Fitting a nanobody to a bacterial reductase

The surface this nanobody covers on 4-hydroxy-tetrahydrodipicolinate reductase, from Geobacillus thermodenitrificans, includes a glutamate-rich helix, a short hydrophobic strand near the end of the chain, and neighbouring helices that mix charged and nonpolar side chains.

Target sequence: MTIRIVIAGPRGRMGREAVALVQRTDHFELAAVIDRRYDGQNLADIDGFAGIDAPIYTDAVRCFTEVKPDVLIDLTTPEVGKRHAELALRYGVRPVIGTTGFTPEDIERLTELAETNEIGAIIAPNFAVGAVLMMKFARMAAKYFTDVEIIELHHDQKLDAPSGTALKTAQLIAEVRPSKKQGHPDEKETLAGARGAAYDGIPIHSVRLPGFVAHQEVIFGGEGQTLTIRHDSLDRRSFMSGVKLAVETVMHLHTLVYGLEHILE

Starting nanobody: EVQLVESGGGLVQAGGSLRLSCAASGSLSDFLRLRWYRQAPGKQRELVASIMSFDLIAYVDSVKGRFTISRDNAENTLYLQMNSLKPEDTAVYYCWDELRKDGRPRYWGQGTQVTVSS

Every structure and outcome here comes from computation rather than measurement. Residues are numbered sequentially along each chain, not by an antibody scheme. Each round makes substitutions in the reference, meaning the best binder so far.

Problem: Binder Ala58, in CDR2, rests against target Pro104 and Glu108. Does A58F make the association less stable?

Solution: No, the predicted association becomes more stable, and this variant becomes the reference. Phe58 keeps both contacts and adds target Glu105, probably covering more of the helix, although binder Lys101 loses its salt bridge to target Glu265.

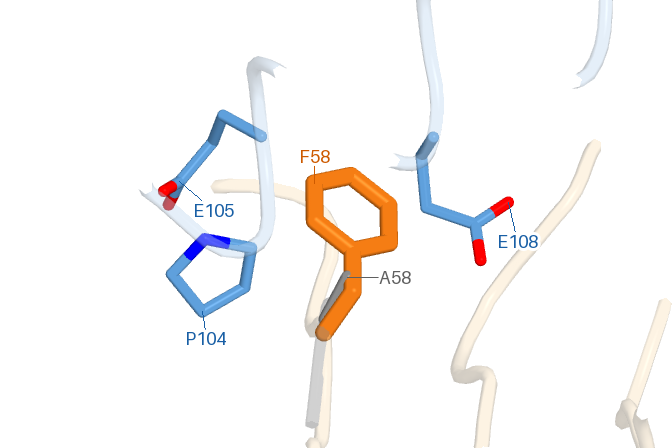
A58F beside target Pro104, Glu105 and Glu108, with the old side chain gray, the new one orange and target residues blue. The close-ups each come from a single predicted structure, whose polar contacts are dashed; the description keeps to bonds found in a majority of the models.

Problem: Binder Arg33 forms a salt bridge with target Glu115, hydrogen-bonds to Thr255 and the Leu256 backbone, and touches Thr111. Binder Ile57 grazes target Pro104. Would you keep R33I/I57L or drop it?

Solution: Drop it; predicted binding suffers badly. No reliable binding position emerges. Isoleucine cannot supply arginine's polar bonds, a plausible cause, though I57L may contribute.

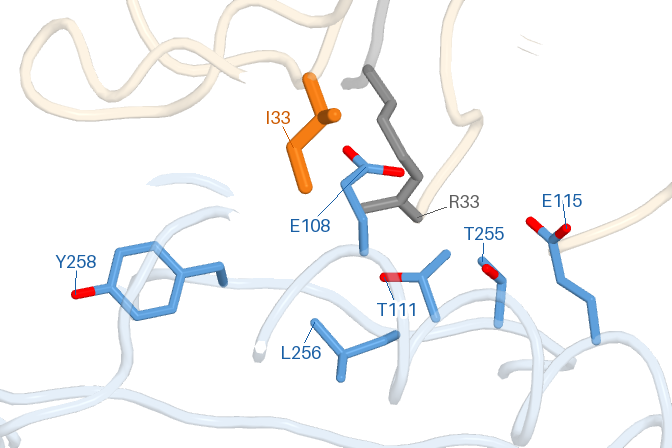
R33I with target Thr111, Glu115, Thr255 and Leu256.

Problem: Binder Phe54 lies against target Lys168 and Leu172, and binder Leu56 against target Pro104, Ile107 and Tyr258. Which way does F54P/L56K shift affinity?

Solution: Downward; predicted affinity drops. The binder shifts, leaving Pro54 brushing target Glu175 and Lys56 touching only Tyr258. A charge may suit that hydrophobic patch poorly, and proline may distort the loop.

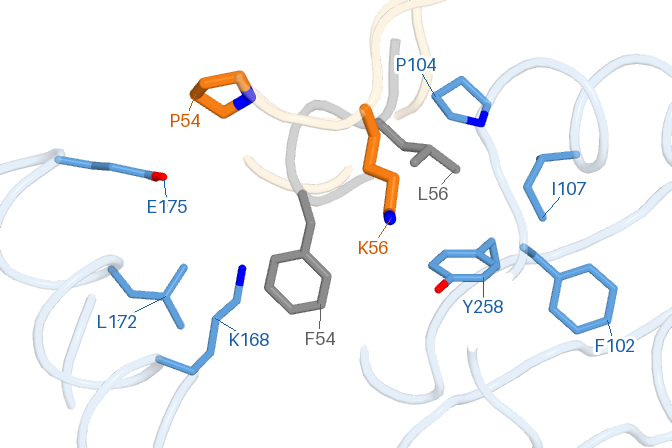
F54P/L56K with target Pro104, Ile107, Lys168, Leu172 and Tyr258.

Problem: Binder Ser53 just reaches target His262. What is S53P likely to do to binding?

Solution: It is predicted to diminish it. Pro53 settles against His262, but binder Leu56 loses target Ile107. Proline's rigid backbone may pull CDR2 out of its fit.

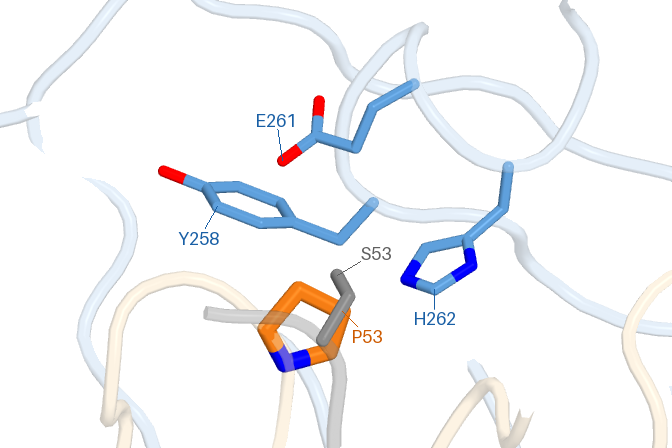
S53P near target Tyr258, Glu261 and His262.

Problem: Binder Phe54 contacts target Lys168 and Leu172, while binder Phe58 covers target Pro104, Glu105 and Glu108. How does F54G/F58Y bind compared with the reference?

Solution: About as tightly, by prediction, so the reference stays. Tyr58 covers the same residues, and Gly54 makes a backbone hydrogen bond with target His262. Either the ring at 54 contributes little, or gains offset its loss.

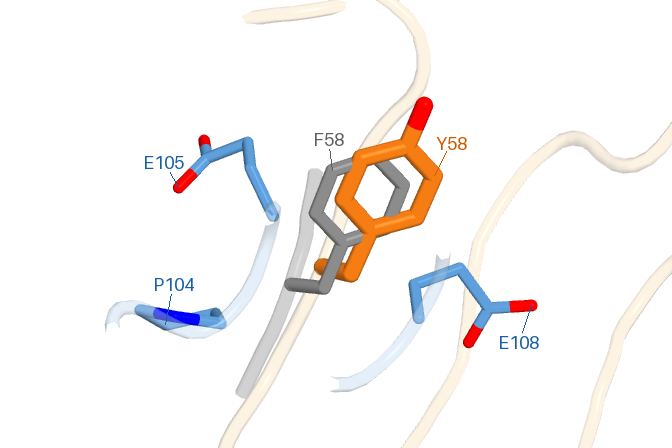
F58Y against target Pro104, Glu105 and Glu108.

Problem: Binder Arg33 bonds to target Glu115, Thr255 and Leu256, while binder Asp55 has no lasting partner. Does R33I/D55G make the association less stable?

Solution: Yes, the modelled association is much less stable. The binder cannot be placed with confidence. R33I now appears in two such results, which points toward the lost arginine without isolating it.

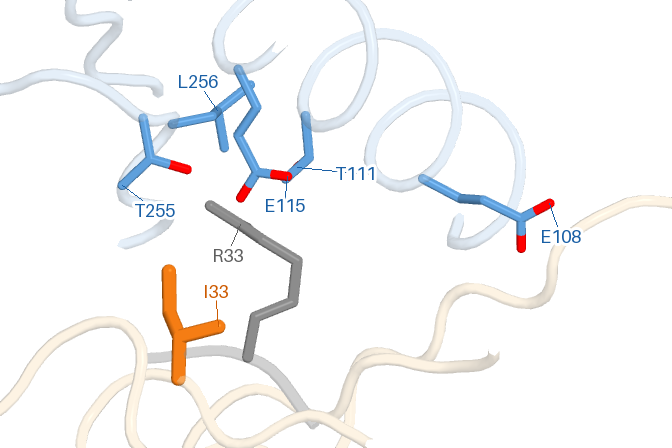
R33I among target Glu108, Thr111, Glu115, Thr255 and Leu256.

Problem: Binder Met52 leans on target Ile107 and Glu108, and binder Phe54 on target Lys168 and Leu172. Would you keep M52H/F54V or drop it?

Solution: Keep it; predicted binding improves greatly, making this the reference. His52 retains Ile107, hydrogen-bonds to Glu108 and makes a backbone hydrogen bond with target His262. Val54 fits against target Lys168, Gln171, Leu172 and Glu175. Between them, binder Ser53 gains hydrogen bonds to target Lys168 and Glu261 and contact with Tyr258. Together, the substitutions seem to seat the whole loop better.

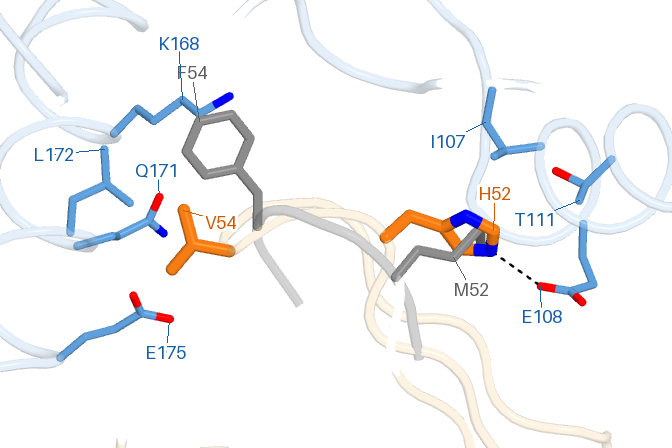
M52H/F54V with target Ile107, Glu108, Lys168, Gln171, Leu172 and Glu175.

Problem: Binder Phe31, in CDR1, skims target His262. Which way does F31W shift affinity?

Solution: Neither way; predicted affinity is about unchanged, and the reference stays. Trp31 lies against His262 and makes a backbone hydrogen bond with it, but these contacts bring no evident benefit.

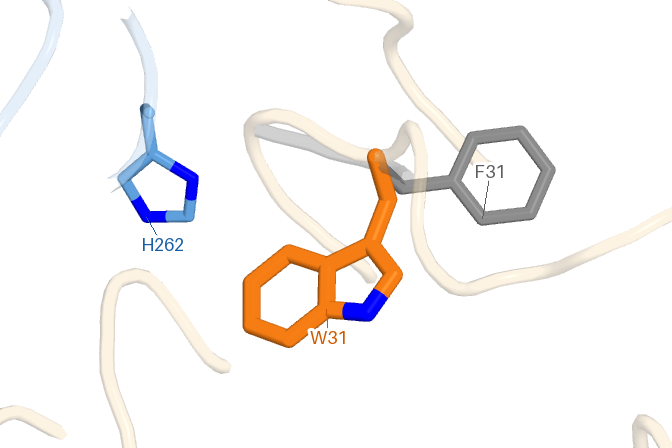
F31W beside target His262.

Problem: Binder Arg35 forms a salt bridge with target Glu108. What is R35D likely to do to binding?

Solution: It is predicted to diminish it sharply. No convincing complex is found. Aspartate probably turns attraction to the acidic helix into repulsion, and here no second substitution shares the blame.

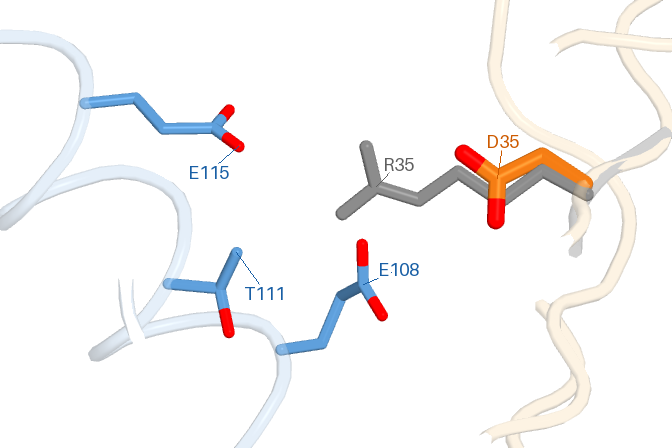
R35D laid onto the earlier design's pose, with target Glu108, Thr111 and Glu115.

Problem: Binder Phe31 grazes target His262, and binder Val54 meets target Lys168, Gln171, Leu172 and Glu175. How does F31L/V54M bind compared with the reference?

Solution: More weakly, by prediction. Leu31 still grazes His262, but Met54 only brushes Glu175, and binder His52 loses its backbone bond with His262. Flexible methionine may fit this helix less well than compact valine.

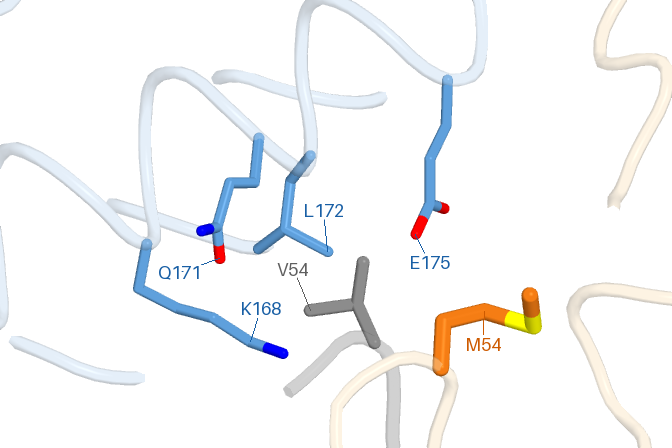
V54M with target Lys168, Gln171, Leu172 and Glu175.

Problem: Binder Arg33 holds target Glu115, Thr255 and Leu256, and binder Phe58 covers target Pro104, Glu105 and Glu108. Does R33L/F58H make the association less stable?

Solution: Yes, computed stability falls steeply. There is no trustworthy arrangement to inspect. Leucine, like isoleucine, lacks arginine's charge and side-chain hydrogen bonds, though the more polar ring at 58 could also matter.

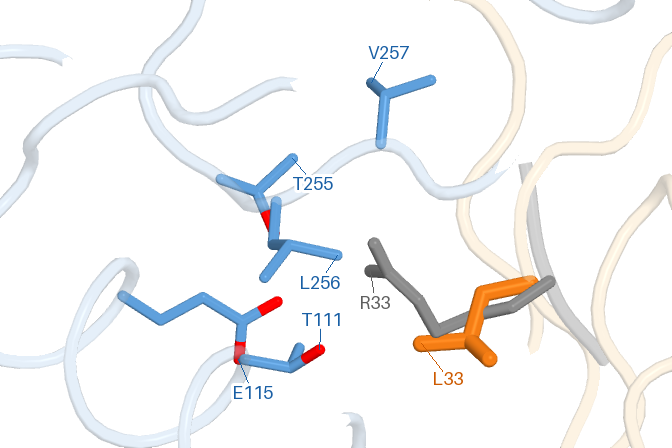
R33L laid onto the earlier design's pose, with target Glu115, Thr255 and Leu256.

Problem: Binder Ser53 hydrogen-bonds to target Lys168 and Glu261 and touches Tyr258. Binder Glu98, in CDR3, bonds to target Thr255 near the similarly charged Glu115. Would you keep S53Y/E98H or drop it?

Solution: Drop it; predicted binding suffers greatly. Tyr53 presses on target Lys168, Leu172, Glu261 and His262, and His98 on Glu115 and Thr255, but neither keeps its hydrogen bonds. Binder His52 loses its own too, suggesting that tyrosine's bulk displaces the loop.

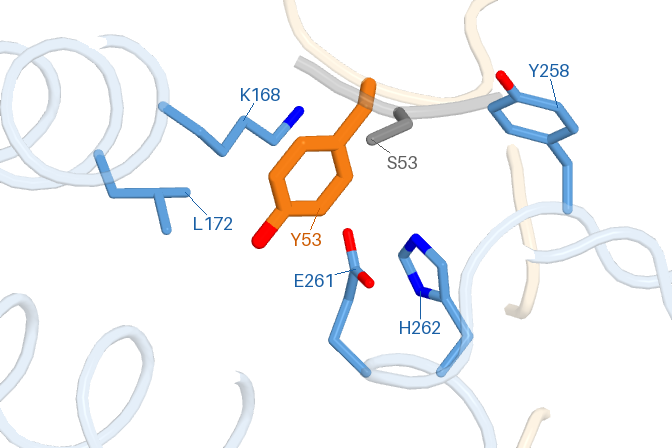
S53Y among target Lys168, Leu172, Tyr258, Glu261 and His262.

Problem: Binder Leu32 rests on target Val257 and His262, while binder Ser53 links target Lys168 and Glu261. Which way does L32N/S53D shift affinity?

Solution: Downward; expected affinity drops a long way. Asn32 gains hydrogen bonds to the target backbone at Leu256 and Tyr258, while binder Arg33 loses its bond to Leu256. Asp53 forms a salt bridge with Lys168 but sits near negative Glu261. Neutral serine probably serves these oppositely charged neighbours better, and burying a polar asparagine may add a cost.

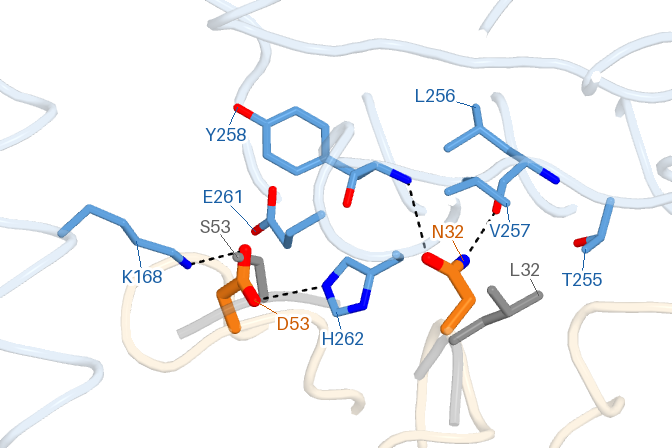
L32N/S53D with target Lys168, Leu256, Val257, Tyr258 and Glu261.

Problem: Binder Val54 sits on target Lys168, Gln171, Leu172 and Glu175, and binder Ile57 skims target Pro104. What is V54M/I57E likely to do to binding?

Solution: It is expected to diminish it. Glu57 remains at the fringe, while Met54 moves to target Pro125, Tyr258 and Gly259, and binder Ser53 loses its hydrogen bonds. Methionine again seems to unsettle the loop, though it is never tested alone.

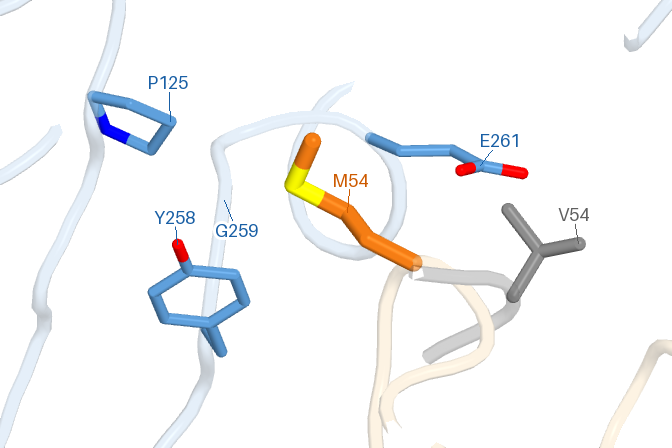
V54M with the old binder laid onto the new pose, near target Pro125, Tyr258 and Gly259.

Problem: Binder His52 touches target Ile107 and bonds with Glu108 and His262. Binder Lys101 lies on target Leu253 and Ile263. How does H52W/K101H bind compared with the reference?

Solution: Far more weakly, by prediction. Trp52 keeps Ile107 and the Glu108 bond and adds target Thr111, but loses His262, while His101 finds no stable partner. Binder Ser53 also lets go of target Lys168 and Tyr258, so the larger ring may crowd the loop.

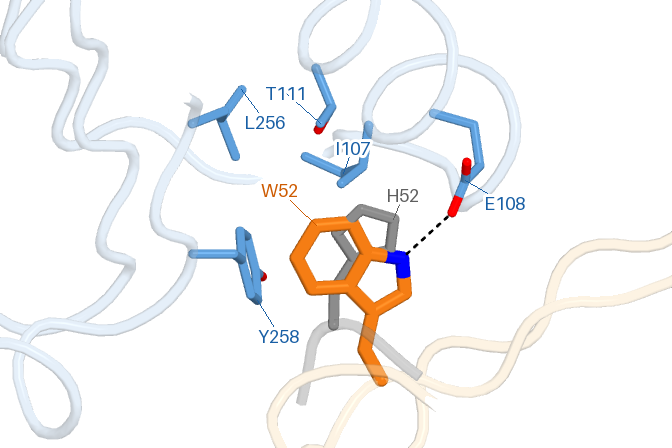
H52W beside target Ile107, Glu108 and Thr111.

Problem: Binder Phe58 covers target Pro104, Glu105 and Glu108, and binder Lys101 contacts target Leu253 and Ile263. Does F58L/K101P make the association less stable?

Solution: Yes, the predicted association is far less stable. Leu58 keeps the same partners and Pro101 loses only Ile263, so contacts hardly explain the size of the drop. Proline may strain CDR3, or the flat ring at 58 may matter.

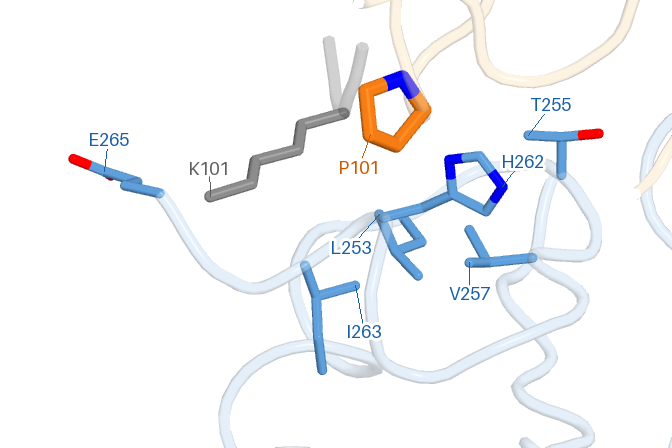
K101P near target Leu253 and Ile263.

Problem: Binder Leu56 nestles against target Pro104, Ile107 and Tyr258, and binder Arg100 lies near target Lys136, another positive charge. Would you keep L56M/R100K or drop it?

Solution: Keep it; predicted binding improves, and this becomes the reference. Met56 keeps leucine's partners and adds target Thr103, while Lys100 rests on target His262, away from Lys136. Broader hydrophobic contact and reduced repulsion may both help.

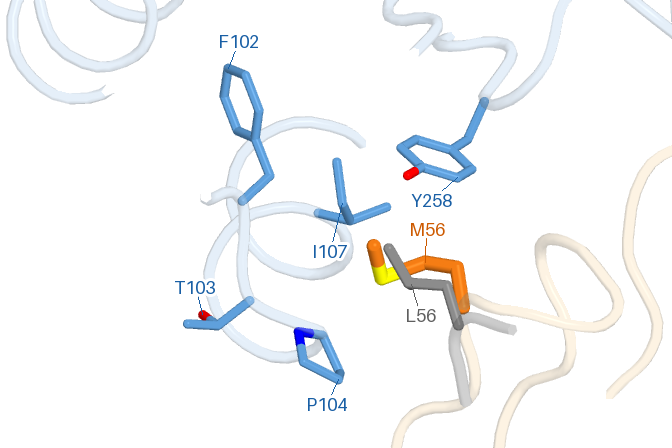
L56M with target Thr103, Pro104, Ile107 and Tyr258.

The best design overall carries M52H/F54V/L56M/A58F/R100K. It is predicted to bind far better than the starting nanobody, through a confidently modelled interface.

Final nanobody: EVQLVESGGGLVQAGGSLRLSCAASGSLSDFLRLRWYRQAPGKQRELVASIHSVDMIFYVDSVKGRFTISRDNAENTLYLQMNSLKPEDTAVYYCWDELKKDGRPRYWGQGTQVTVSS

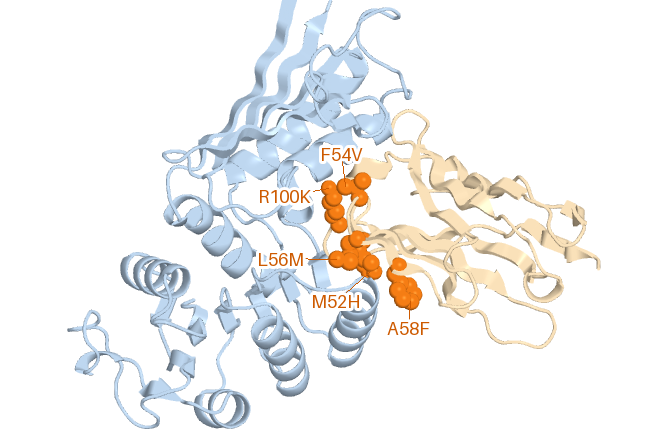
The final complex, with the target pale blue, the binder pale orange and side chains that differ from the start as orange spheres.

For this target, the predictions favor positive charge facing the acidic helix: binder Arg35 for target Glu108, and binder Arg33 for target Glu115 and the Leu256 backbone. They also favor an aromatic ring at binder position 58 over target Pro104, and a hydrophobic side chain such as methionine at 56 against target Ile107 and Tyr258.

In the binder's CDR2, the favored combination is a hydrogen-bonding histidine at 52, a small neutral serine at 53 and a compact valine at 54, although most of that evidence comes from paired substitutions. The predictions argue against an acid at 35, aliphatic replacements at 33, lysine at 56, methionine at 54, bulky rings at 52 or 53, aspartate at 53, and proline at 53, 54 or 101. A new contact seems worth little if it costs the hydrogen bonds that seat the loop.